# Mutating a minibinder against a DUF5615 domain-containing protein

The target is a DUF5615 domain-containing protein from the Bacteroidota/Chlorobiota group.

Target sequence: MSTPIRYFTDEHVATAIAKGLRKRGIDVLTVSEADLLGTDDEDLLEFVREEERVIETQDRDFLQLADQVANHPGLVYAPQERSIGEMVRMLDLLFQVGDMEEMKGRVEYI

Starting binder sequence: DLEFDFSGLTKEELKEFLEKNEDKFYEYFKKIEKKTKNLIETLLELEDEFSDRPELVEVFLESYKKYKKKKREQ

All structures and binding outcomes here come from computed models of the complex, not from measurements.

## R72N

What happens when the binder's R72, in helix 3, becomes a short, neutral asparagine? Predicted affinity decreases. R72 forms a salt bridge with the target's D99, whereas asparagine finds no lasting partner, probably lacking both reach and charge. The starting design remains the template, the best so far.

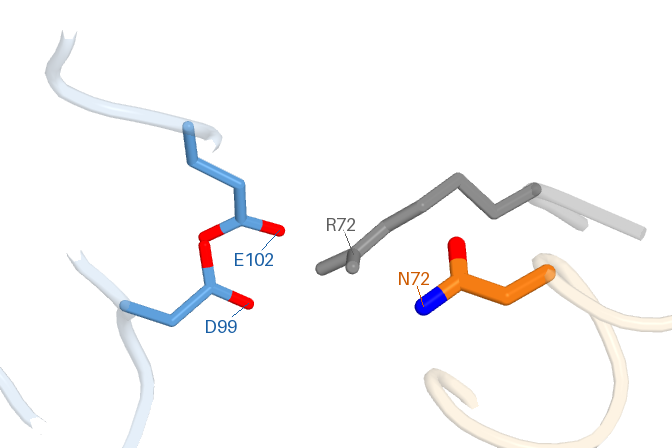
R72N near target D99 and E102, with the old side chain gray, the new one orange and target residues blue. These views use one predicted model apiece and draw its polar contacts as dashes; the description keeps to bonds found in a majority of the models.

## L61H+K65T

How does helix 3 fare with histidine at 61 and threonine at 65? This mutant is predicted to bind far more weakly. The original residues only graze target Q96 and V97, with L61 also brushing L93, yet the mutant cannot be placed reliably. Such light contacts leave the size of the loss unexplained.

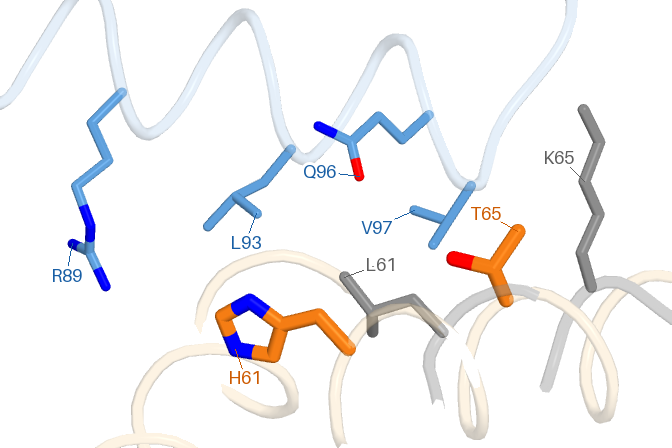
L61H+K65T with target R89, L93, Q96 and V97.

## L39M+L61F

What about methionine in helix 2 and phenylalanine in helix 3? The pair is predicted to stabilize the complex and becomes the template. M39 keeps leucine's contact with target L94 and backbone hydrogen bond to E108, and also reaches E102 and R106. F61 rests against target L93, Q96 and V97, which leucine only skimmed. Fuller packing plausibly helps, though neither mutation can take sole credit.

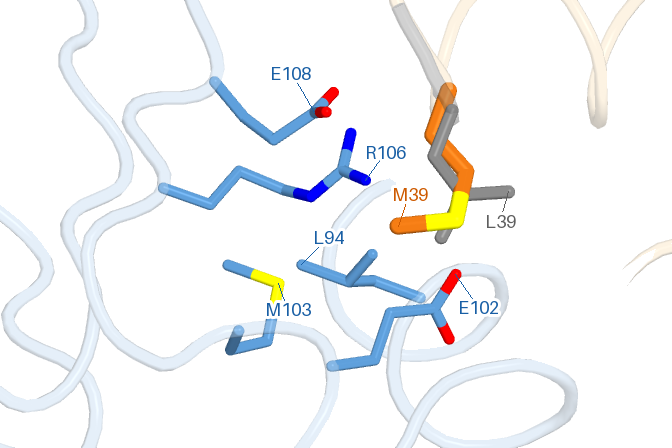
L39M with target L94, E102, R106 and E108.

## L43I

Does it matter where a side chain in helix 2 branches? Here predicted affinity increases, and L43I is carried forward. Leucine touches target L93 and V97; isoleucine adds L94, suggesting a closer fit to this hydrophobic patch. The binder's K65 also gains a hydrogen bond to the backbone of target Q96.

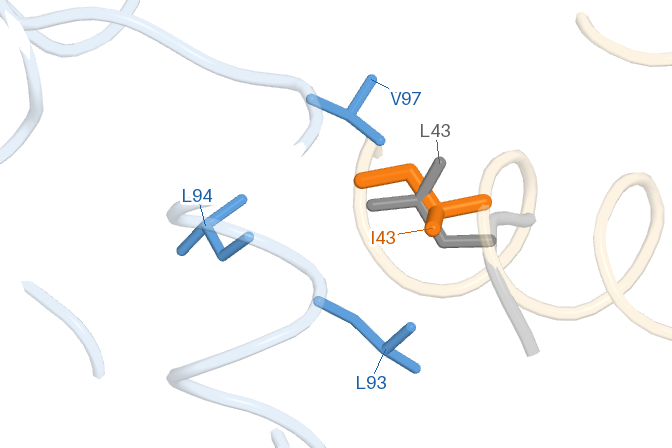
L43I with target L93, L94 and V97.

## I43L+L44E

What if leucine returns to 43, with glutamate beside it? The combination is predicted to be highly damaging, so the template stands. Position 43 loses target L94, undoing the previous gain. E44 trades leucine's contact with target L93 for a salt bridge to R89, but also lies near the target's E86, where repulsion may offset that attraction.

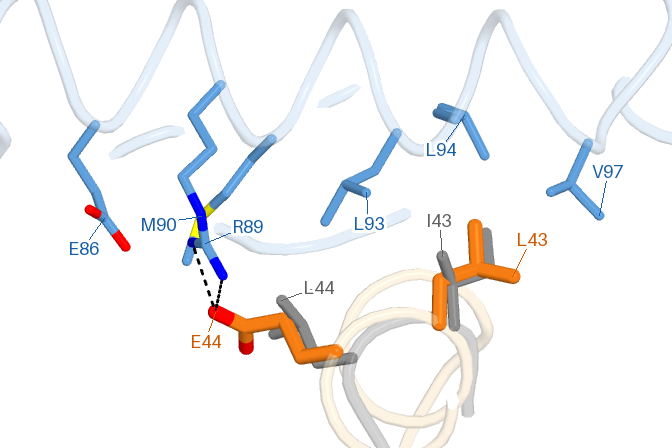
I43L+L44E with target E86, R89, L93, L94 and V97.

## K35R+M39L

How does arginine in helix 1 combine with leucine restored at 39? This mutant is predicted to bind more tightly and becomes the template. Neither residue at 35 engages the target steadily. L39 retains target L94, E102 and the E108 backbone bond but gives up R106, while the binder's N38 loses a hydrogen bond to the backbone of target Y109. The contacts do not explain the gain.

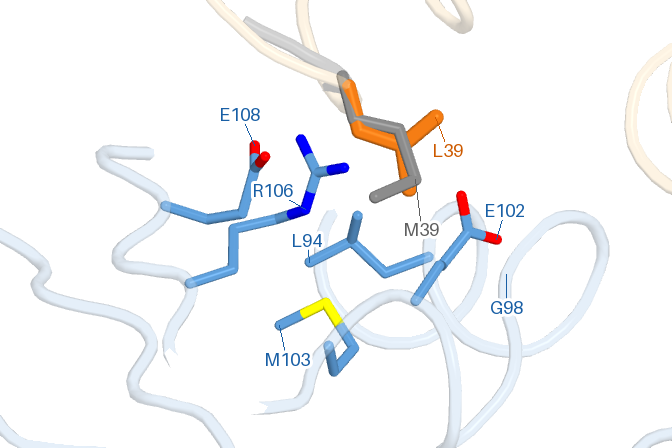
M39L with target L94, E102, R106 and E108.

## K37G+I40M

What follows from glycine in the loop before helix 2 and methionine at 40? Predicted affinity falls sharply, and neither is kept. I40 nestles among target M90, L93, L94 and I110; methionine loses L93. Position 37 has no steady target contact either way, but glycine may loosen the loop, whose N38 no longer leans on target E108.

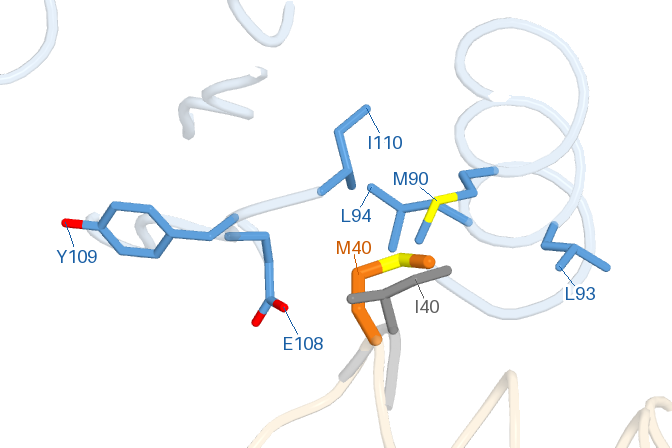
I40M with target M90, L93, L94 and I110.

## K68Y

Can tyrosine stand in for lysine at 68 in helix 3? The mutation is predicted to destabilize the complex severely, and the template stays. K68 forms a salt bridge with target E102 and a hydrogen bond to the backbone of V97. With tyrosine, no dependable binding arrangement emerges, suggesting that this site needs a flexible, positive side chain.

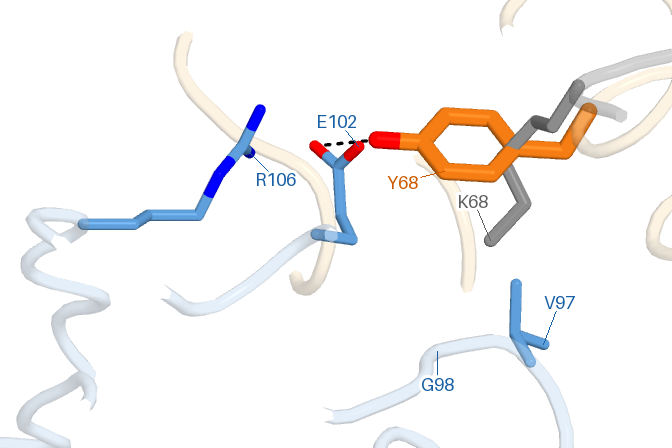
K68Y with target V97, G98, E102 and R106.

## F61Y+Y64N

Suppose binder position 61 gains a hydroxyl while 64 loses its ring: what then? The pair is expected to reduce affinity greatly and is dropped. In the template, F61 covers target L93 and V97, and Y64 also meets V97. The mutant's placement is uncertain, but both mutations add polarity where the target offers hydrocarbon, a likely mismatch.

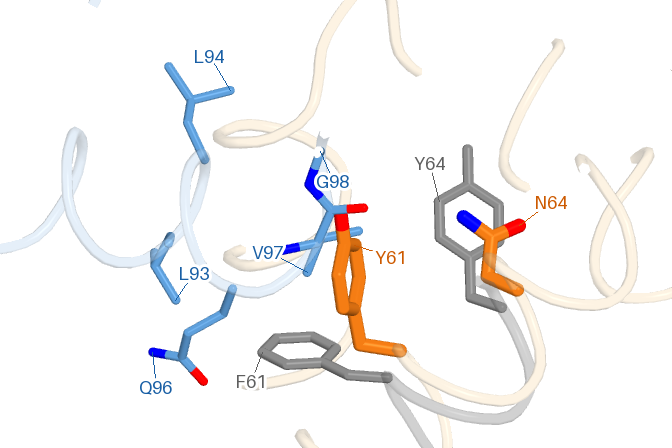
F61Y+Y64N laid onto the template's pose, with target L93, Q96 and V97.

## N38T

What does threonine do in the binder's loop? It is predicted to be tolerated, with essentially no change, so the template keeps N38. Asparagine lies against target E108, which threonine only brushes. This contact appears to contribute little.

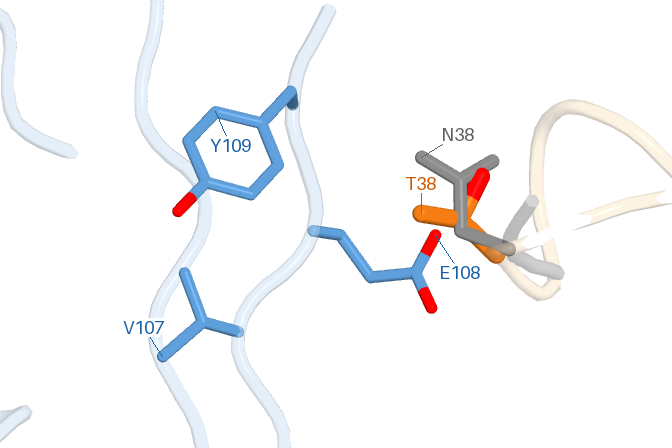
N38T with target V107, E108 and Y109.

## L44D+K69M

How do aspartate in helix 2 and methionine in helix 3 fare together? Much weaker binding is predicted, and both are discarded. L44 sits against target M90, whereas D44 scarcely reaches M90 or R89, and the binder's I40 loses target L93 and I110. M69 meets target S2, where lysine grazed M1. As with L44E, an acid may disturb the hydrophobic packing, though neither is tested alone.

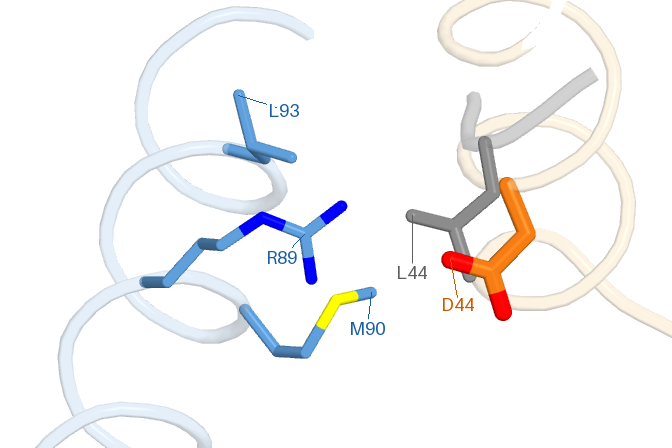
L44D with target R89, M90 and L93.

## E47D+F61L

What if binder positions 47 and 61 both shrink? This is predicted to be very damaging, leaving the template unchanged. D47 preserves the salt bridge to target R89, but both shortened residues lose L93, and the binder's I40 slips off L93 and L94. Keeping the charge seems insufficient when the surrounding packing thins.

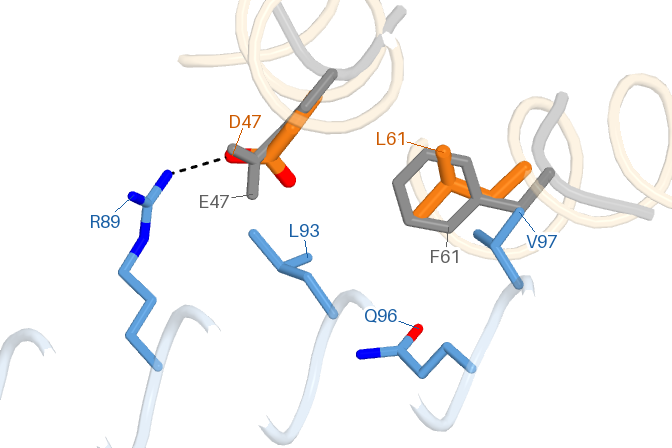
E47D+F61L with target R89, L93, Q96 and V97.

## L39F+K68E

What comes of a ring at binder position 39 and a reversed charge at 68? Predicted affinity drops steeply, so neither is adopted. Both original residues contact target E102, and the mutant has no trustworthy docked position. Glutamate would likely repel E102, while phenylalanine may crowd the space beside target L94.

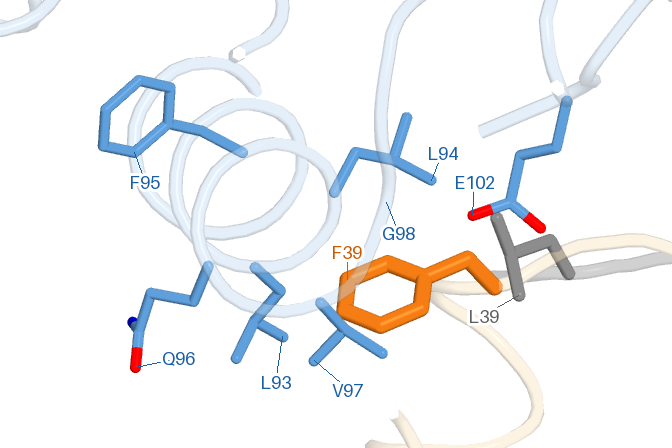
L39F laid onto the template's pose, with target L94, V97, G98 and E102.

## F61L+K69E

How does leucine at 61 fare alongside glutamate at 69, both in helix 3? The mutant is predicted to bind more weakly and is set aside. L61 keeps target V97 but again loses L93, and the binder's K65 loses its bond to Q96. Position 69 merely skims the target's N-terminus before and after. The milder decline than with E47D+F61L hints that shortening E47 carries its own cost.

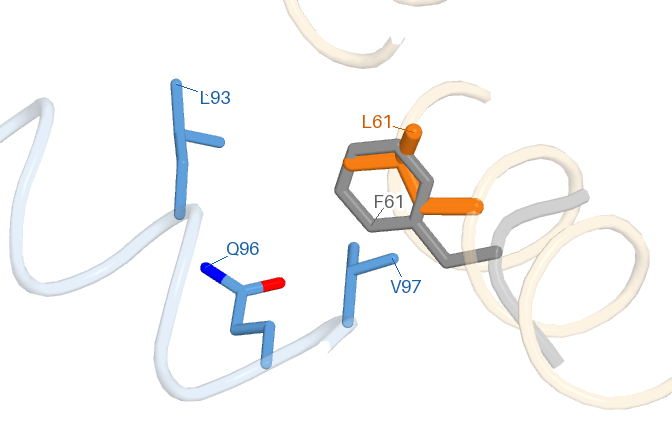
F61L with target L93, Q96 and V97.

## N38S+I40T

What happens with small hydroxyl-bearing residues at binder positions 38 and 40? They are predicted to destabilize the complex strongly, and the template holds. T40 keeps the backbone bond to target E108 and adds a further hydrogen bond there, but abandons M90, L93, L94 and I110. S38 only grazes E108. Since N38T loosens that same contact harmlessly, lost packing at 40 is the likelier cause.

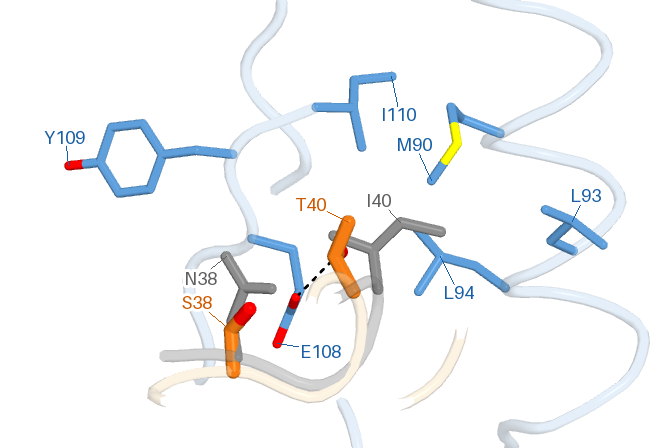
N38S+I40T with target M90, L93, L94, E108 and I110.

## L39P+E47Q

How does helix 2 respond to proline at 39 and glutamine at 47? The pair is expected to reduce affinity drastically and is not retained. The model offers no convincing placement, so the reasons are inferred. Proline lacks the amide hydrogen that L39 probably donates to target E108, and neutral glutamine cannot reproduce E47's salt bridge with target R89.

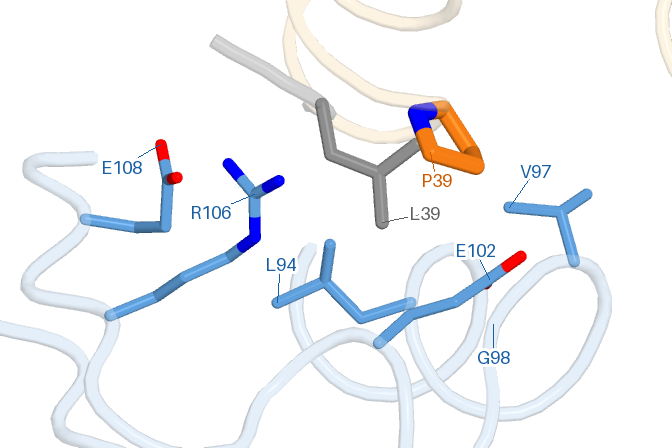
L39P with target L94, E102, R106 and E108.

## I40M+Y64F

What about methionine at binder position 40 with phenylalanine at 64? Predicted affinity decreases, and the template is unchanged. F64 meets target V97 just as tyrosine does, while M40 keeps M90, L93 and I110 but loses L94. Both I40M mutants thus miss a target leucine, suggesting that isoleucine fits better, although a role for the tyrosine hydroxyl remains possible.

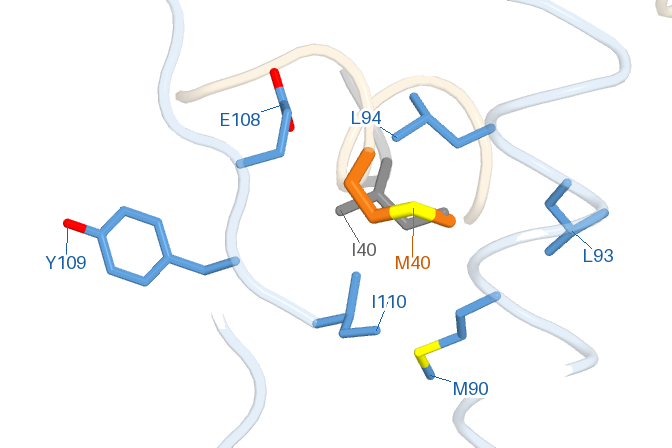
I40M with target M90, L93, L94 and I110.

## What the target wants

The best design carries K35R+L43I+L61F. It has a confidently modelled interface and is predicted to bind far more tightly than the starting design.

Final binder sequence: DLEFDFSGLTKEELKEFLEKNEDKFYEYFKKIEKRTKNLIETILELEDEFSDRPELVEVFFESYKKYKKKKREQ

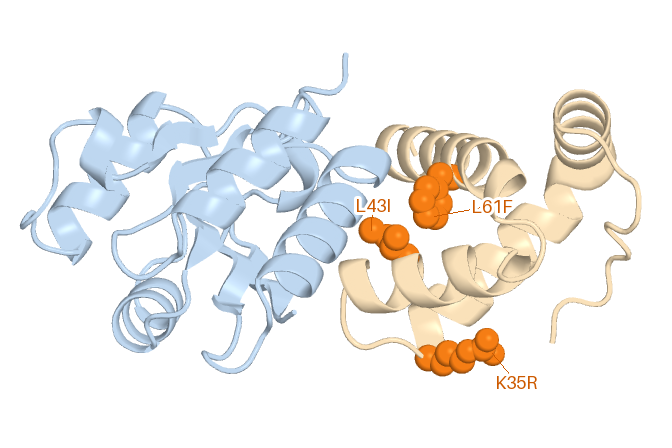
The final complex, with the target pale blue, the binder pale orange and the side chains of K35R, L43I and L61F as orange spheres.

The predictions favor close hydrophobic coverage of target M90, L93, L94, V97 and I110. Binder helix 2 supplies this through L39, I40, I43 and L44, with backbone hydrogen bonds from 39 and 40 to target E108. Helix 3 adds the rings of F61 and Y64. Shape matters too: isoleucine outperforms leucine at 43.

Around this patch, the predictions favor long, complementary charges: binder E47 for target R89, K68 for E102 and R72 for D99. Loop position 38 accepts threonine as well as asparagine.

They disfavor removing the positive charge at binder position 68 or 72. On the less certain evidence of paired mutations, they also disfavor acids at 44, proline or a ring at 39, methionine at 40, smaller or more polar residues at 40, 61 and 64, and a shorter or neutral residue at 47.